Minibinder designs against a HipA N-terminal subdomain 1 domain-containing protein

The binder covered a largely helical surface of the target, a bacterial HipA N-terminal subdomain 1 domain-containing protein. Aromatic and aliphatic side chains made up much of this surface, with charged loop residues and short stretches of strand at its margins. All structures and binding outcomes here were computed, not measured.

Target sequence: MKQAGIFVNDVFCGILTEDEEGFHFAYDKSYLERKDAAPVSPTMPLTQRQYDKEMMFPVFDGLIPEGWLLDIASSSWKINPRDRMSLLMACCKDCIGNISVKPMSHE

Starting binder, 90 residues: GLEKRADGLMELLDKYLEENMKEFGLDKDPEVRKDAEEVRKETRKMILKAIREEAKKRGVSEDEAFRIREPQLLQLVRIQANFVVVHALQ

In silico complex, binder last:
Amino acid sequence: MKQAGIFVNDVFCGILTEDEEGFHFAYDKSYLERKDAAPVSPTMPLTQRQYDKEMMFPVFDGLIPEGWLLDIASSSWKINPRDRMSLLMACCKDCIGNISVKPMSHE
Amino acid sequence: GLEKRADGLMELLDKYLEENMKEFGLDKDPEVRKDAEEVRKETRKMILKAIREEAKKRGVSEDEAFRIREPQLLQLVRIQANFVVVHALQ
Repeated sequence: MKQAGIFVNDVFCGILTEDEEGFHFAYDKSYLERKDAAPVSPTMPLTQRQYDKEMMFPVFDGLIPEGWLLDIASSSWKINPRDRMSLLMACCKDCIGNISVKPMSHE
Repeated sequence: GLEKRADGLMELLDKYLEENMKEFGLDKDPEVRKDAEEVRKETRKMILKAIREEAKKRGVSEDEAFRIREPQLLQLVRIQANFVVVHALQ
């Protein structure tokens, strides 16, 4: 199981999880209570329910760089390019734009 | 030259590696520090190789190839530093 924190405008928004059943995203309860809360995508409105998909959510998958940069970096990492979760966490911690992705920090 | 420009990027990488390790409480873990040093050495080799190949492909000097790719190289340095913590947390 792999987990990443999703941040919108540097505010913790929710948790993205990959497990044997696929990908899951849930907005954080405190985020949902904010008056300025924005959804990560128009296709994923603010809700208390968990989103579930067999494949990485398009809004997050689209953050992963392609082309020359990914080719160079992935040869060093020995990361399977199908491992979108690991690529997302490595490539998008400091993304330009309003969404950033951080590996789950634990103790 | 290219090696001096790569040394400048390694200074940024060293900064980001230390910052990332501290952020996740990994800065005193000897296994993580060993991985960070290995990533540093491999990243320098990658940058030199990638720019030399780019210069040949484009038919330009290594300095010009570096200039063309510099924004992506800055991003690469951040990604390499992030990889250390991503790997350690799995």

The binder's third helix made most of the starting contacts, running from the target's Trp68 past Trp77 to Lys93 and Pro103, and its first and second helices touched the flanks. Each design was made from the best binder so far, called the parent, and compared with it. All substitutions were in the binder.

Design 1. The thing to know about glutamate 42 to arginine with leucine 89 to methionine is that the pair left the predicted interaction with the target about the same. In the second helix, Glu42 had only grazed the target's Ser76, whereas arginine hydrogen-bonded to it. Near the end of the third helix, methionine extended leucine's contact with the target's Pro103 to Met104 and Ser105. These peripheral additions brought no net gain, and the starting binder remained the parent.

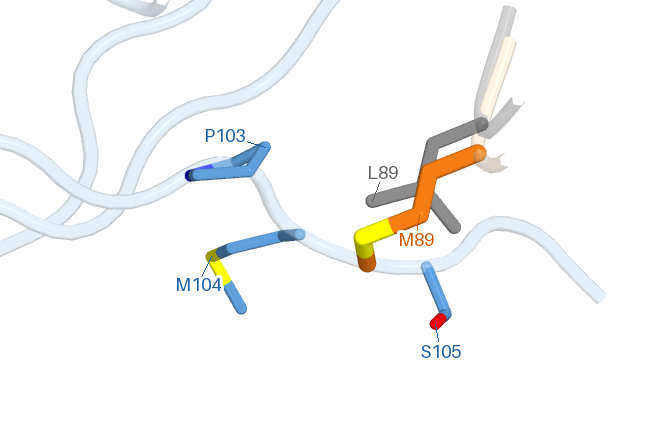
Leucine 89 to methionine beside the target's Pro103, Met104 and Ser105, with the old side chain gray, the new one orange and target residues blue. Here and below, any dashes link polar atoms that lie close in one sampled model; the text follows the consensus of the predictions, so the two can differ.

Design 2. Carrying glutamine 72 to tyrosine and arginine 78 to serine, the binder was predicted to bind less well than the parent. In the third helix, Gln72 had rested against the target's Trp68, and Arg78 had formed a salt bridge with the target's Asp94. The new complex could not be modelled reliably. Crowding by tyrosine or loss of the charge pair might have been responsible, and neither substitution was kept.

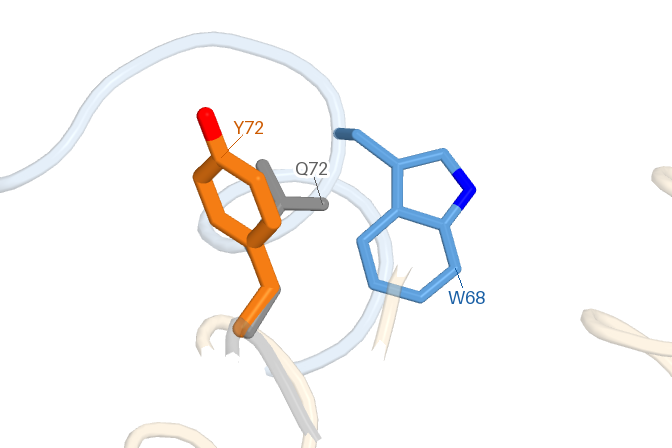
Glutamine 72 to tyrosine, with the target's Trp68.

Design 3. In this binder, phenylalanine 24 to glutamate with phenylalanine 83 to tyrosine did not appreciably alter predicted binding. The first helix lost the contacts Phe24 had made with the target's Lys93 and Pro103. In the third helix, tyrosine stayed against the target's Trp77 but no longer met the target's Ile79. The ring at position 24 therefore seemed dispensable, although the parent was retained.

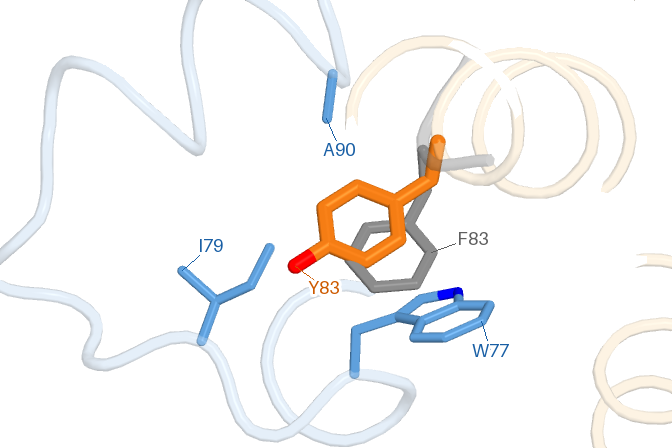
Phenylalanine 83 to tyrosine, with the target's Trp77, Ile79 and Ala90.

Design 4. The thing to know about glutamate 54 to valine with asparagine 82 to tyrosine is that together they weakened the predicted interaction. Glu54, in the second helix, had scarcely reached the target's Trp68. Asn82, in the third, had fitted against the target's Ala90 and Lys93 and hydrogen-bonded to the Ala90 backbone. No dependable placement emerged for the design, which was dropped. A bulky ring in that close polar site was the likelier cause, but was not tested alone.

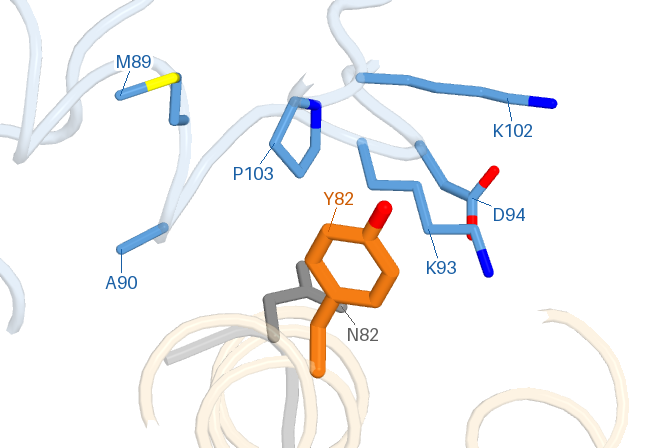
Asparagine 82 to tyrosine, with target residues including Met89, Ala90, Lys93 and Asp94.

Design 5. Carrying glutamine 75 to asparagine, the binder was essentially unchanged from the parent in predicted binding. The shorter amide kept this third-helix position in contact with the target's Leu69. Elsewhere, the binder's Arg78 gained a hydrogen bond to the backbone of the target's Cys91, while the binder's Ala50 left the target's Ile72. One neutral amide apparently served as well as the other, and the parent stayed.

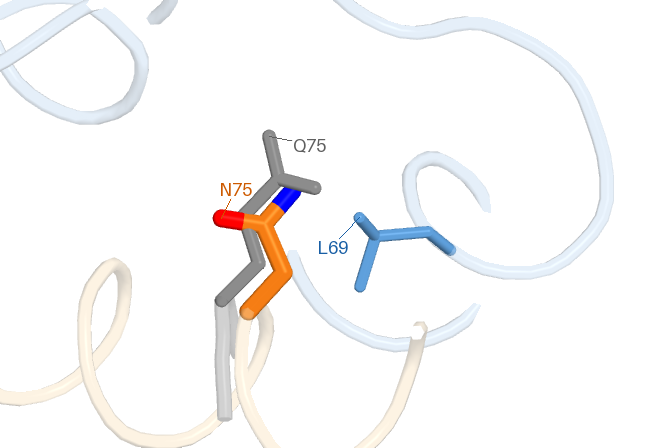
Glutamine 75 to asparagine, with the target's Leu69.

Design 6. In this binder, glutamate 54 to leucine with arginine 69 to phenylalanine made little difference to predicted binding. Leucine made fuller contact with the target's Trp68 than glutamate had, and phenylalanine took over arginine's contact with the same ring from the third helix. A more hydrophobic surround for this tryptophan offered no evident advantage, so the pair was not adopted.

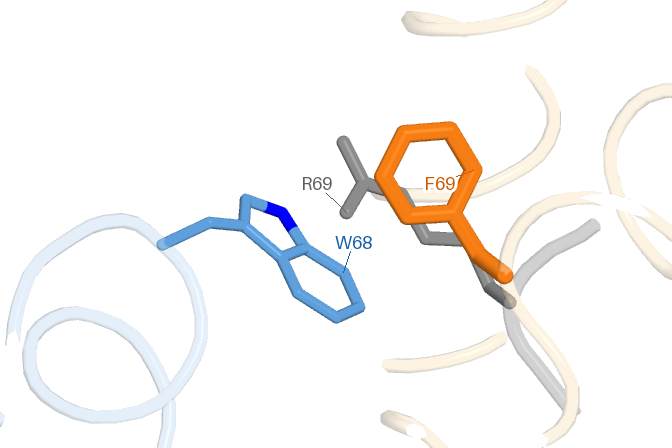
Arginine 69 to phenylalanine, with the target's Trp68.

Design 7. The thing to know about arginine 69 to valine is that it weakened the predicted interaction. Arg69 had lain against the target's Trp68, and with valine the binder's position on the target became uncertain. Arginine and phenylalanine both offer long reach and a flat group to lay against a tryptophan. Short, branched valine offers neither and is less suited to a helix, which may explain the loss. It was discarded.

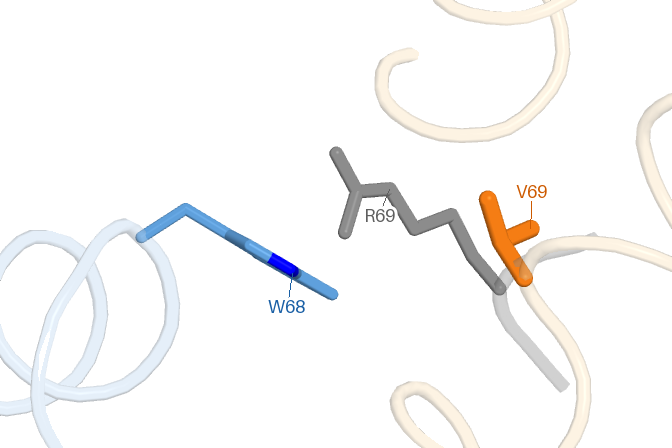
Arginine 69 to valine, with the target's Trp68.

Design 8. Carrying glutamine 75 to arginine, the binder was improved over the parent in predicted binding. Glutamine had touched only the target's Leu69. Arginine kept that contact, added the target's Pro65, and hydrogen-bonded to the target backbone at Leu63 and Cys91. Its long chain probably let it cross the nonpolar surface and present a positive tip to carbonyl oxygens that the shorter amides had not engaged. This design became the parent.

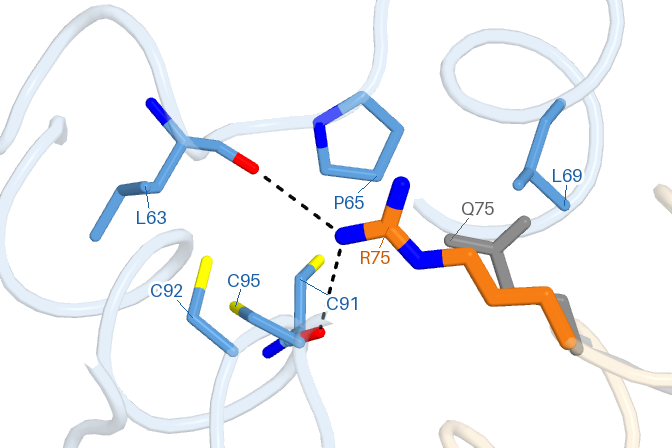
Glutamine 75 to arginine, with target residues including Leu63, Pro65, Leu69 and Cys91.

Design 9. In this binder, glutamine 72 to isoleucine with leucine 73 to phenylalanine reduced predicted binding. Both third-helix positions still met the target's Trp68, and isoleucine also reached the target's Leu69. However, the binder's Arg69 lost contact with Trp68, and its Arg75 lost the hydrogen bond to the target's Leu63. The reshaped pair may have displaced useful neighbors, and the parent was kept.

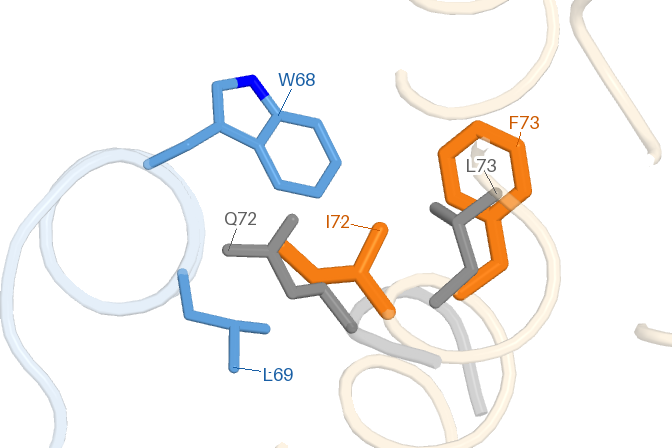
Glutamine 72 to isoleucine and leucine 73 to phenylalanine, with the target's Trp68 and Leu69.

Design 10. The thing to know about arginine 69 to histidine with phenylalanine 83 to leucine is that the combination weakened the predicted interaction. Histidine still touched the target's Trp68, and leucine kept phenylalanine's contacts with the target's Trp77 and Ile79 while adding Ala90. Elsewhere, the binder's Gln80 came away from Trp77, and its Glu23 lost a salt bridge to the target's Lys102. Smaller side chains may have covered the tryptophans less well, but their effects could not be separated. Neither was kept.

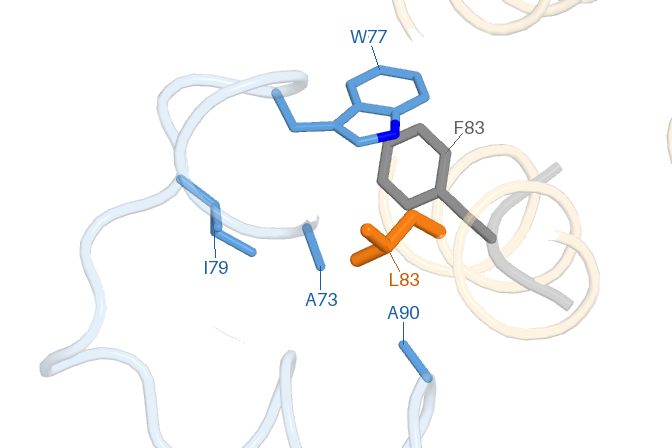
Phenylalanine 83 to leucine, with the target's Ala73, Trp77, Ile79 and Ala90.

Design 11. Carrying phenylalanine 24 to tyrosine, the binder was about level with the parent in predicted binding. Phenylalanine had leaned on the target's Pro103, whereas tyrosine only brushed that residue and Lys102. As in design 3, loosening this edge contact seemed to cost little. The parent did not change.

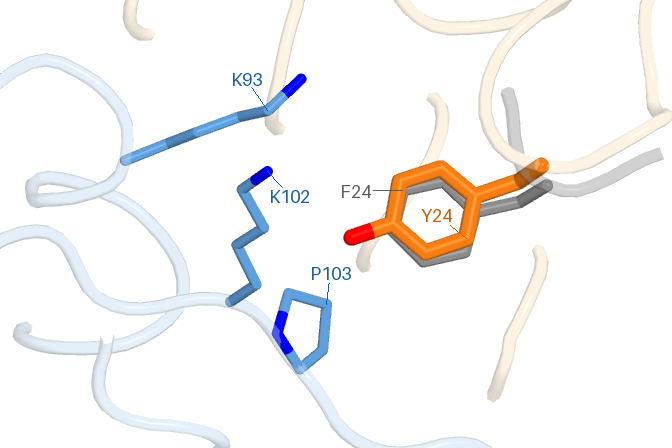
Phenylalanine 24 to tyrosine, with the target's Lys93, Lys102 and Pro103.

Design 12. In this binder, isoleucine 79 to valine with valine 86 to isoleucine reduced predicted binding. In the third helix, Ile79 had spanned the target's Leu69 and Cys91, but valine reached only Cys91. The larger residue at 86 added the target's Ala90 and Pro103 to its contact with Met89, while the binder's Leu89 lost Pro103. A gap at the center or crowding near the helix end could account for the result, and both substitutions were dropped.

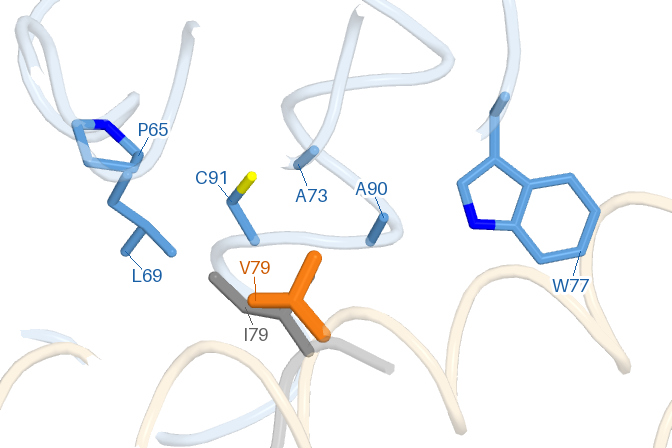
Isoleucine 79 to valine, with target residues including Leu69, Ala73, Ala90 and Cys91.

Design 13. The thing to know about arginine 75 to glutamate is that it weakened the predicted interaction. Glutamate still touched the target's Leu69, but lost Pro65 and the hydrogen bonds to the target backbone at Leu63 and Cys91. A carboxylate cannot donate hydrogen bonds to carbonyl oxygens and would tend to repel them. This supported the inference that the site favored reach and positive charge, and arginine stayed.

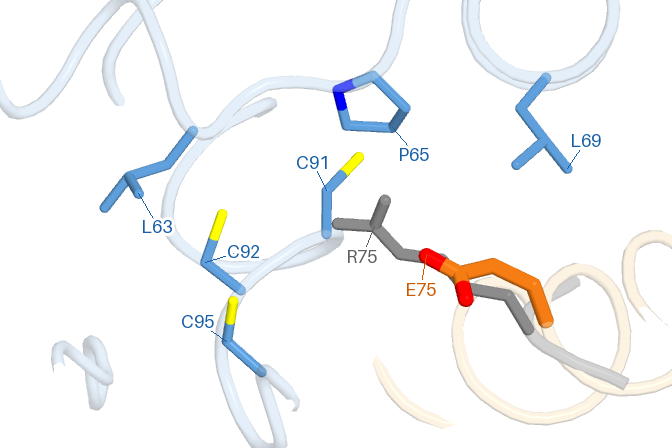
Arginine 75 to glutamate, with target residues including Leu63, Pro65, Leu69 and Cys91.

Design 14. Carrying phenylalanine 24 to valine and glutamine 80 to methionine, the binder was greatly improved over the parent in predicted binding. Valine gave up the contact with the target's Pro103. In the third helix, Gln80 had hydrogen-bonded to the target's Ser76 and Trp77, whereas methionine nestled among Ala73, Ser76, Trp77 and Ile79. The binder's Asp35 and Glu38 also came against Trp77, with Glu38 hydrogen-bonding to it, although the binder's Arg75 lost its bond to the target's Leu63. A flexible nonpolar chain in this mostly hydrophobic hollow was the likelier source of the gain, but methionine was not tested alone. Both substitutions passed into the new parent.

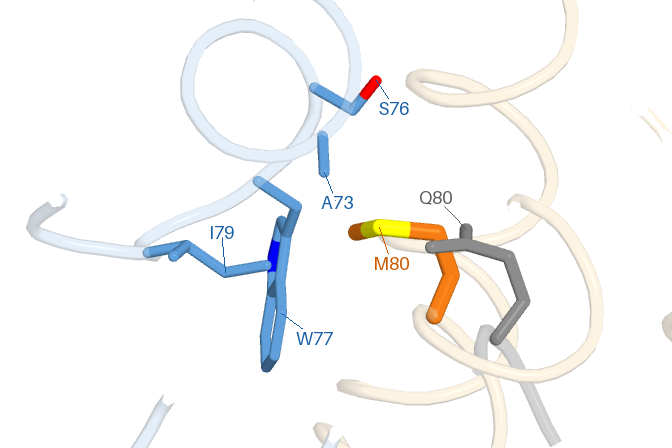
Glutamine 80 to methionine, with the target's Ala73, Ser76, Trp77 and Ile79.

Design 15. In this binder, valine 24 to tyrosine with methionine 46 to isoleucine sharply reduced predicted binding. Unlike valine, tyrosine touched the target's Pro103 and hydrogen-bonded to its backbone. In the second helix, Met46 had lain against the target's Ser75 and Ser76, but isoleucine met Trp68 and Ile72 instead. The binder's Asp35 and Glu38 both left the target's Trp77, suggesting that this helix had shifted. The design was set aside.

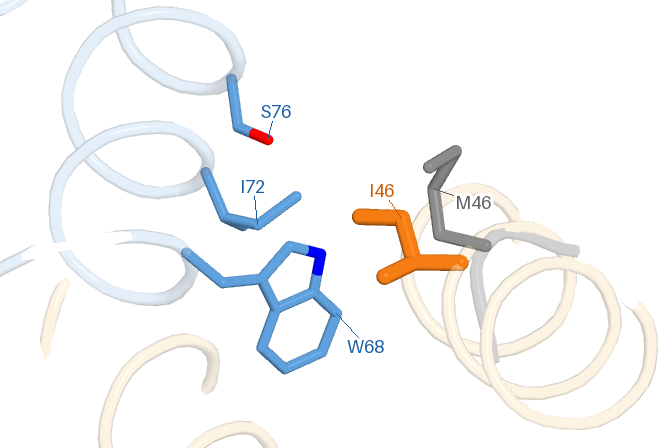
Methionine 46 to isoleucine, with the target's Trp68, Ile72 and Ser76 and the old binder laid onto the new pose.

Design 16. The thing to know about valine 24 to tyrosine with lysine 41 to glutamate is that the pair weakened the predicted interaction. Tyrosine again bonded to the target's Pro103 backbone and also touched Lys93, while second-helix position 41 had no lasting target contact with either side chain. The binder's Asn20 lost its hydrogen bond to the target's Lys93, but its Asp35 gained a salt bridge to the target's Lys78. These mixed changes did not explain the decline, and the parent stood.

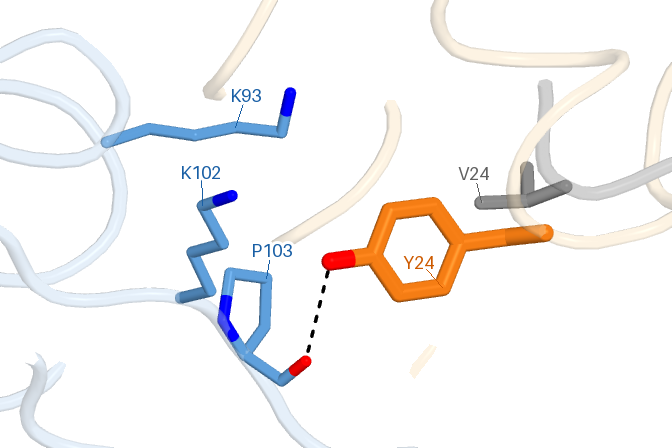
Valine 24 to tyrosine, with the target's Lys93, Lys102 and Pro103.

Design 17. Carrying methionine 46 to isoleucine alone, the binder was severely impaired in predicted binding relative to the parent. Isoleucine kept the target's Ser76 but exchanged Ser75 for Ile72, and the binder's Met80 lost contact with the target's Ala73 and Trp77. Branching near the backbone probably disturbed a fit that flexible methionine had allowed. This substitution was enough to account for a loss like that of design 15, and Met46 was retained.

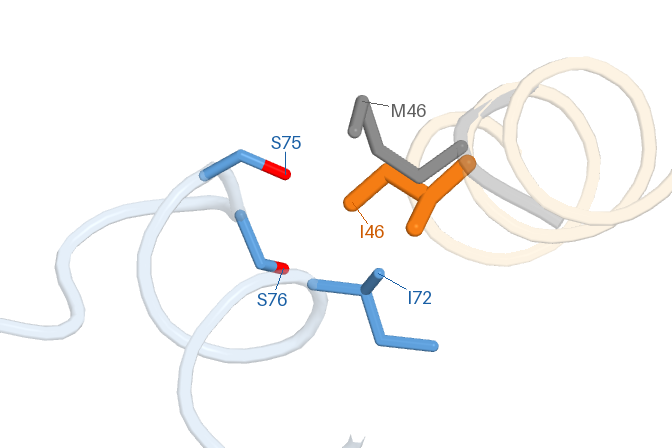
Methionine 46 to isoleucine, with the target's Ile72, Ser75 and Ser76.

Design 18. In this binder, valine 24 to tyrosine with valine 39 to threonine did not noticeably alter predicted binding. Tyrosine repeated its contacts with the target's Lys93 and Pro103. In the second helix, Val39 had touched the target's Trp77, whereas threonine hydrogen-bonded to the target's Lys78. The binder's Asp35 also moved from Trp77 to a salt bridge with Lys78, and its Glu38 left Trp77. New polar contacts may have offset the lost packing, and the parent was kept.

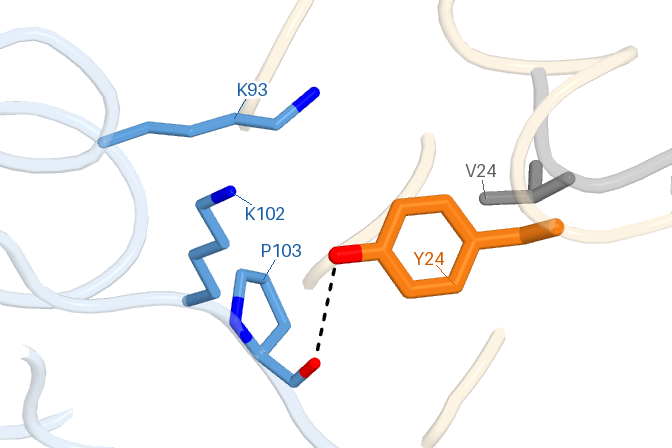
Valine 24 to tyrosine, with the target's Lys93, Lys102 and Pro103.

Design 19. The thing to know about glutamate 38 to tryptophan with glutamine 90 to glutamate is that together they greatly weakened the predicted interaction. Glu38 had lain against the target's Trp77 and hydrogen-bonded to it, but tryptophan merely skimmed the target's Ser76. At the binder's tail, Gln90 had touched the target's Lys2, while glutamate only grazed the target's Ser86. The binder's Met80 also lost the target's Ile79. Disruption around Trp77 was a plausible cause, though neither substitution was isolated, and both were dropped.

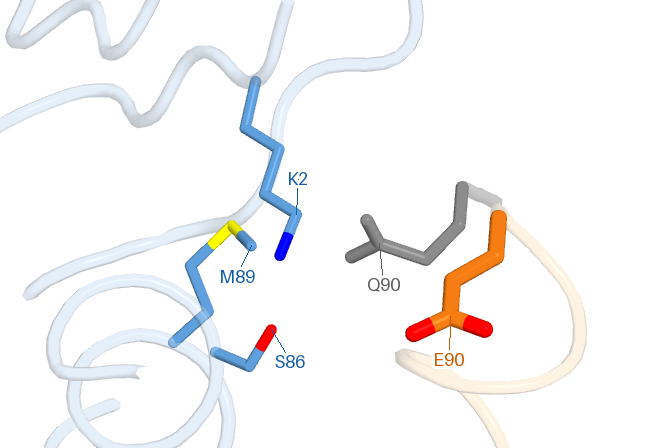
Glutamine 90 to glutamate, with the target's Lys2, Ser86 and Met89.

The best binder overall was design 14, which combined phenylalanine 24 to valine, glutamine 75 to arginine and glutamine 80 to methionine. It was predicted to bind far better than the starting binder, and its interface was modelled with confidence.

Final sequence: GLEKRADGLMELLDKYLEENMKEVGLDKDPEVRKDAEEVRKETRKMILKAIREEAKKRGVSEDEAFRIREPQLLRLVRIMANFVVVHALQ

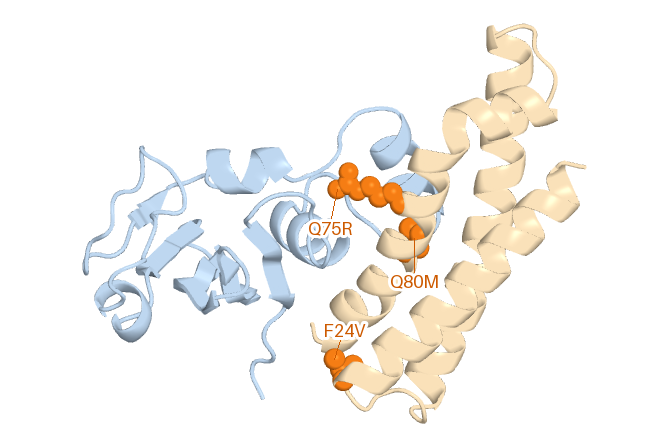
The whole final complex, with the target pale blue, the binder pale orange and the side chains that differ from the start as orange spheres.

Taken together, the predictions favored a third helix with a nonpolar core. The binder's Leu76, Ile79, Met80 and Phe83 covered the target's Leu69, Ile72, Ala73, Trp77, Ile79 and Cys91, and the largest gain came in the design that introduced Met80. Binder position 75 favored arginine over an amide or an acid. Its contacts with the target's Pro65 and Leu69 persisted in the final model, although its backbone hydrogen bonds did not. Position 46 favored unbranched methionine, and position 69 a long or broad side chain against the target's Trp68. The binder's small polar Asn82 at the target's Ala90 backbone and its Glu38 beside the target's Trp77 appeared worth keeping, on evidence from paired substitutions only.

The predictions argued most directly against isoleucine at binder position 46, valine at 69 and glutamate at 75. Less certainly, they disfavored bulky rings at 38, 72, 73 and 82, and smaller side chains at 79 and 83. Extra edge contacts from binder positions 24, 42 and 89 brought no predicted gain, so the fit along the target surface from Trp68 to Trp77 appeared to matter more.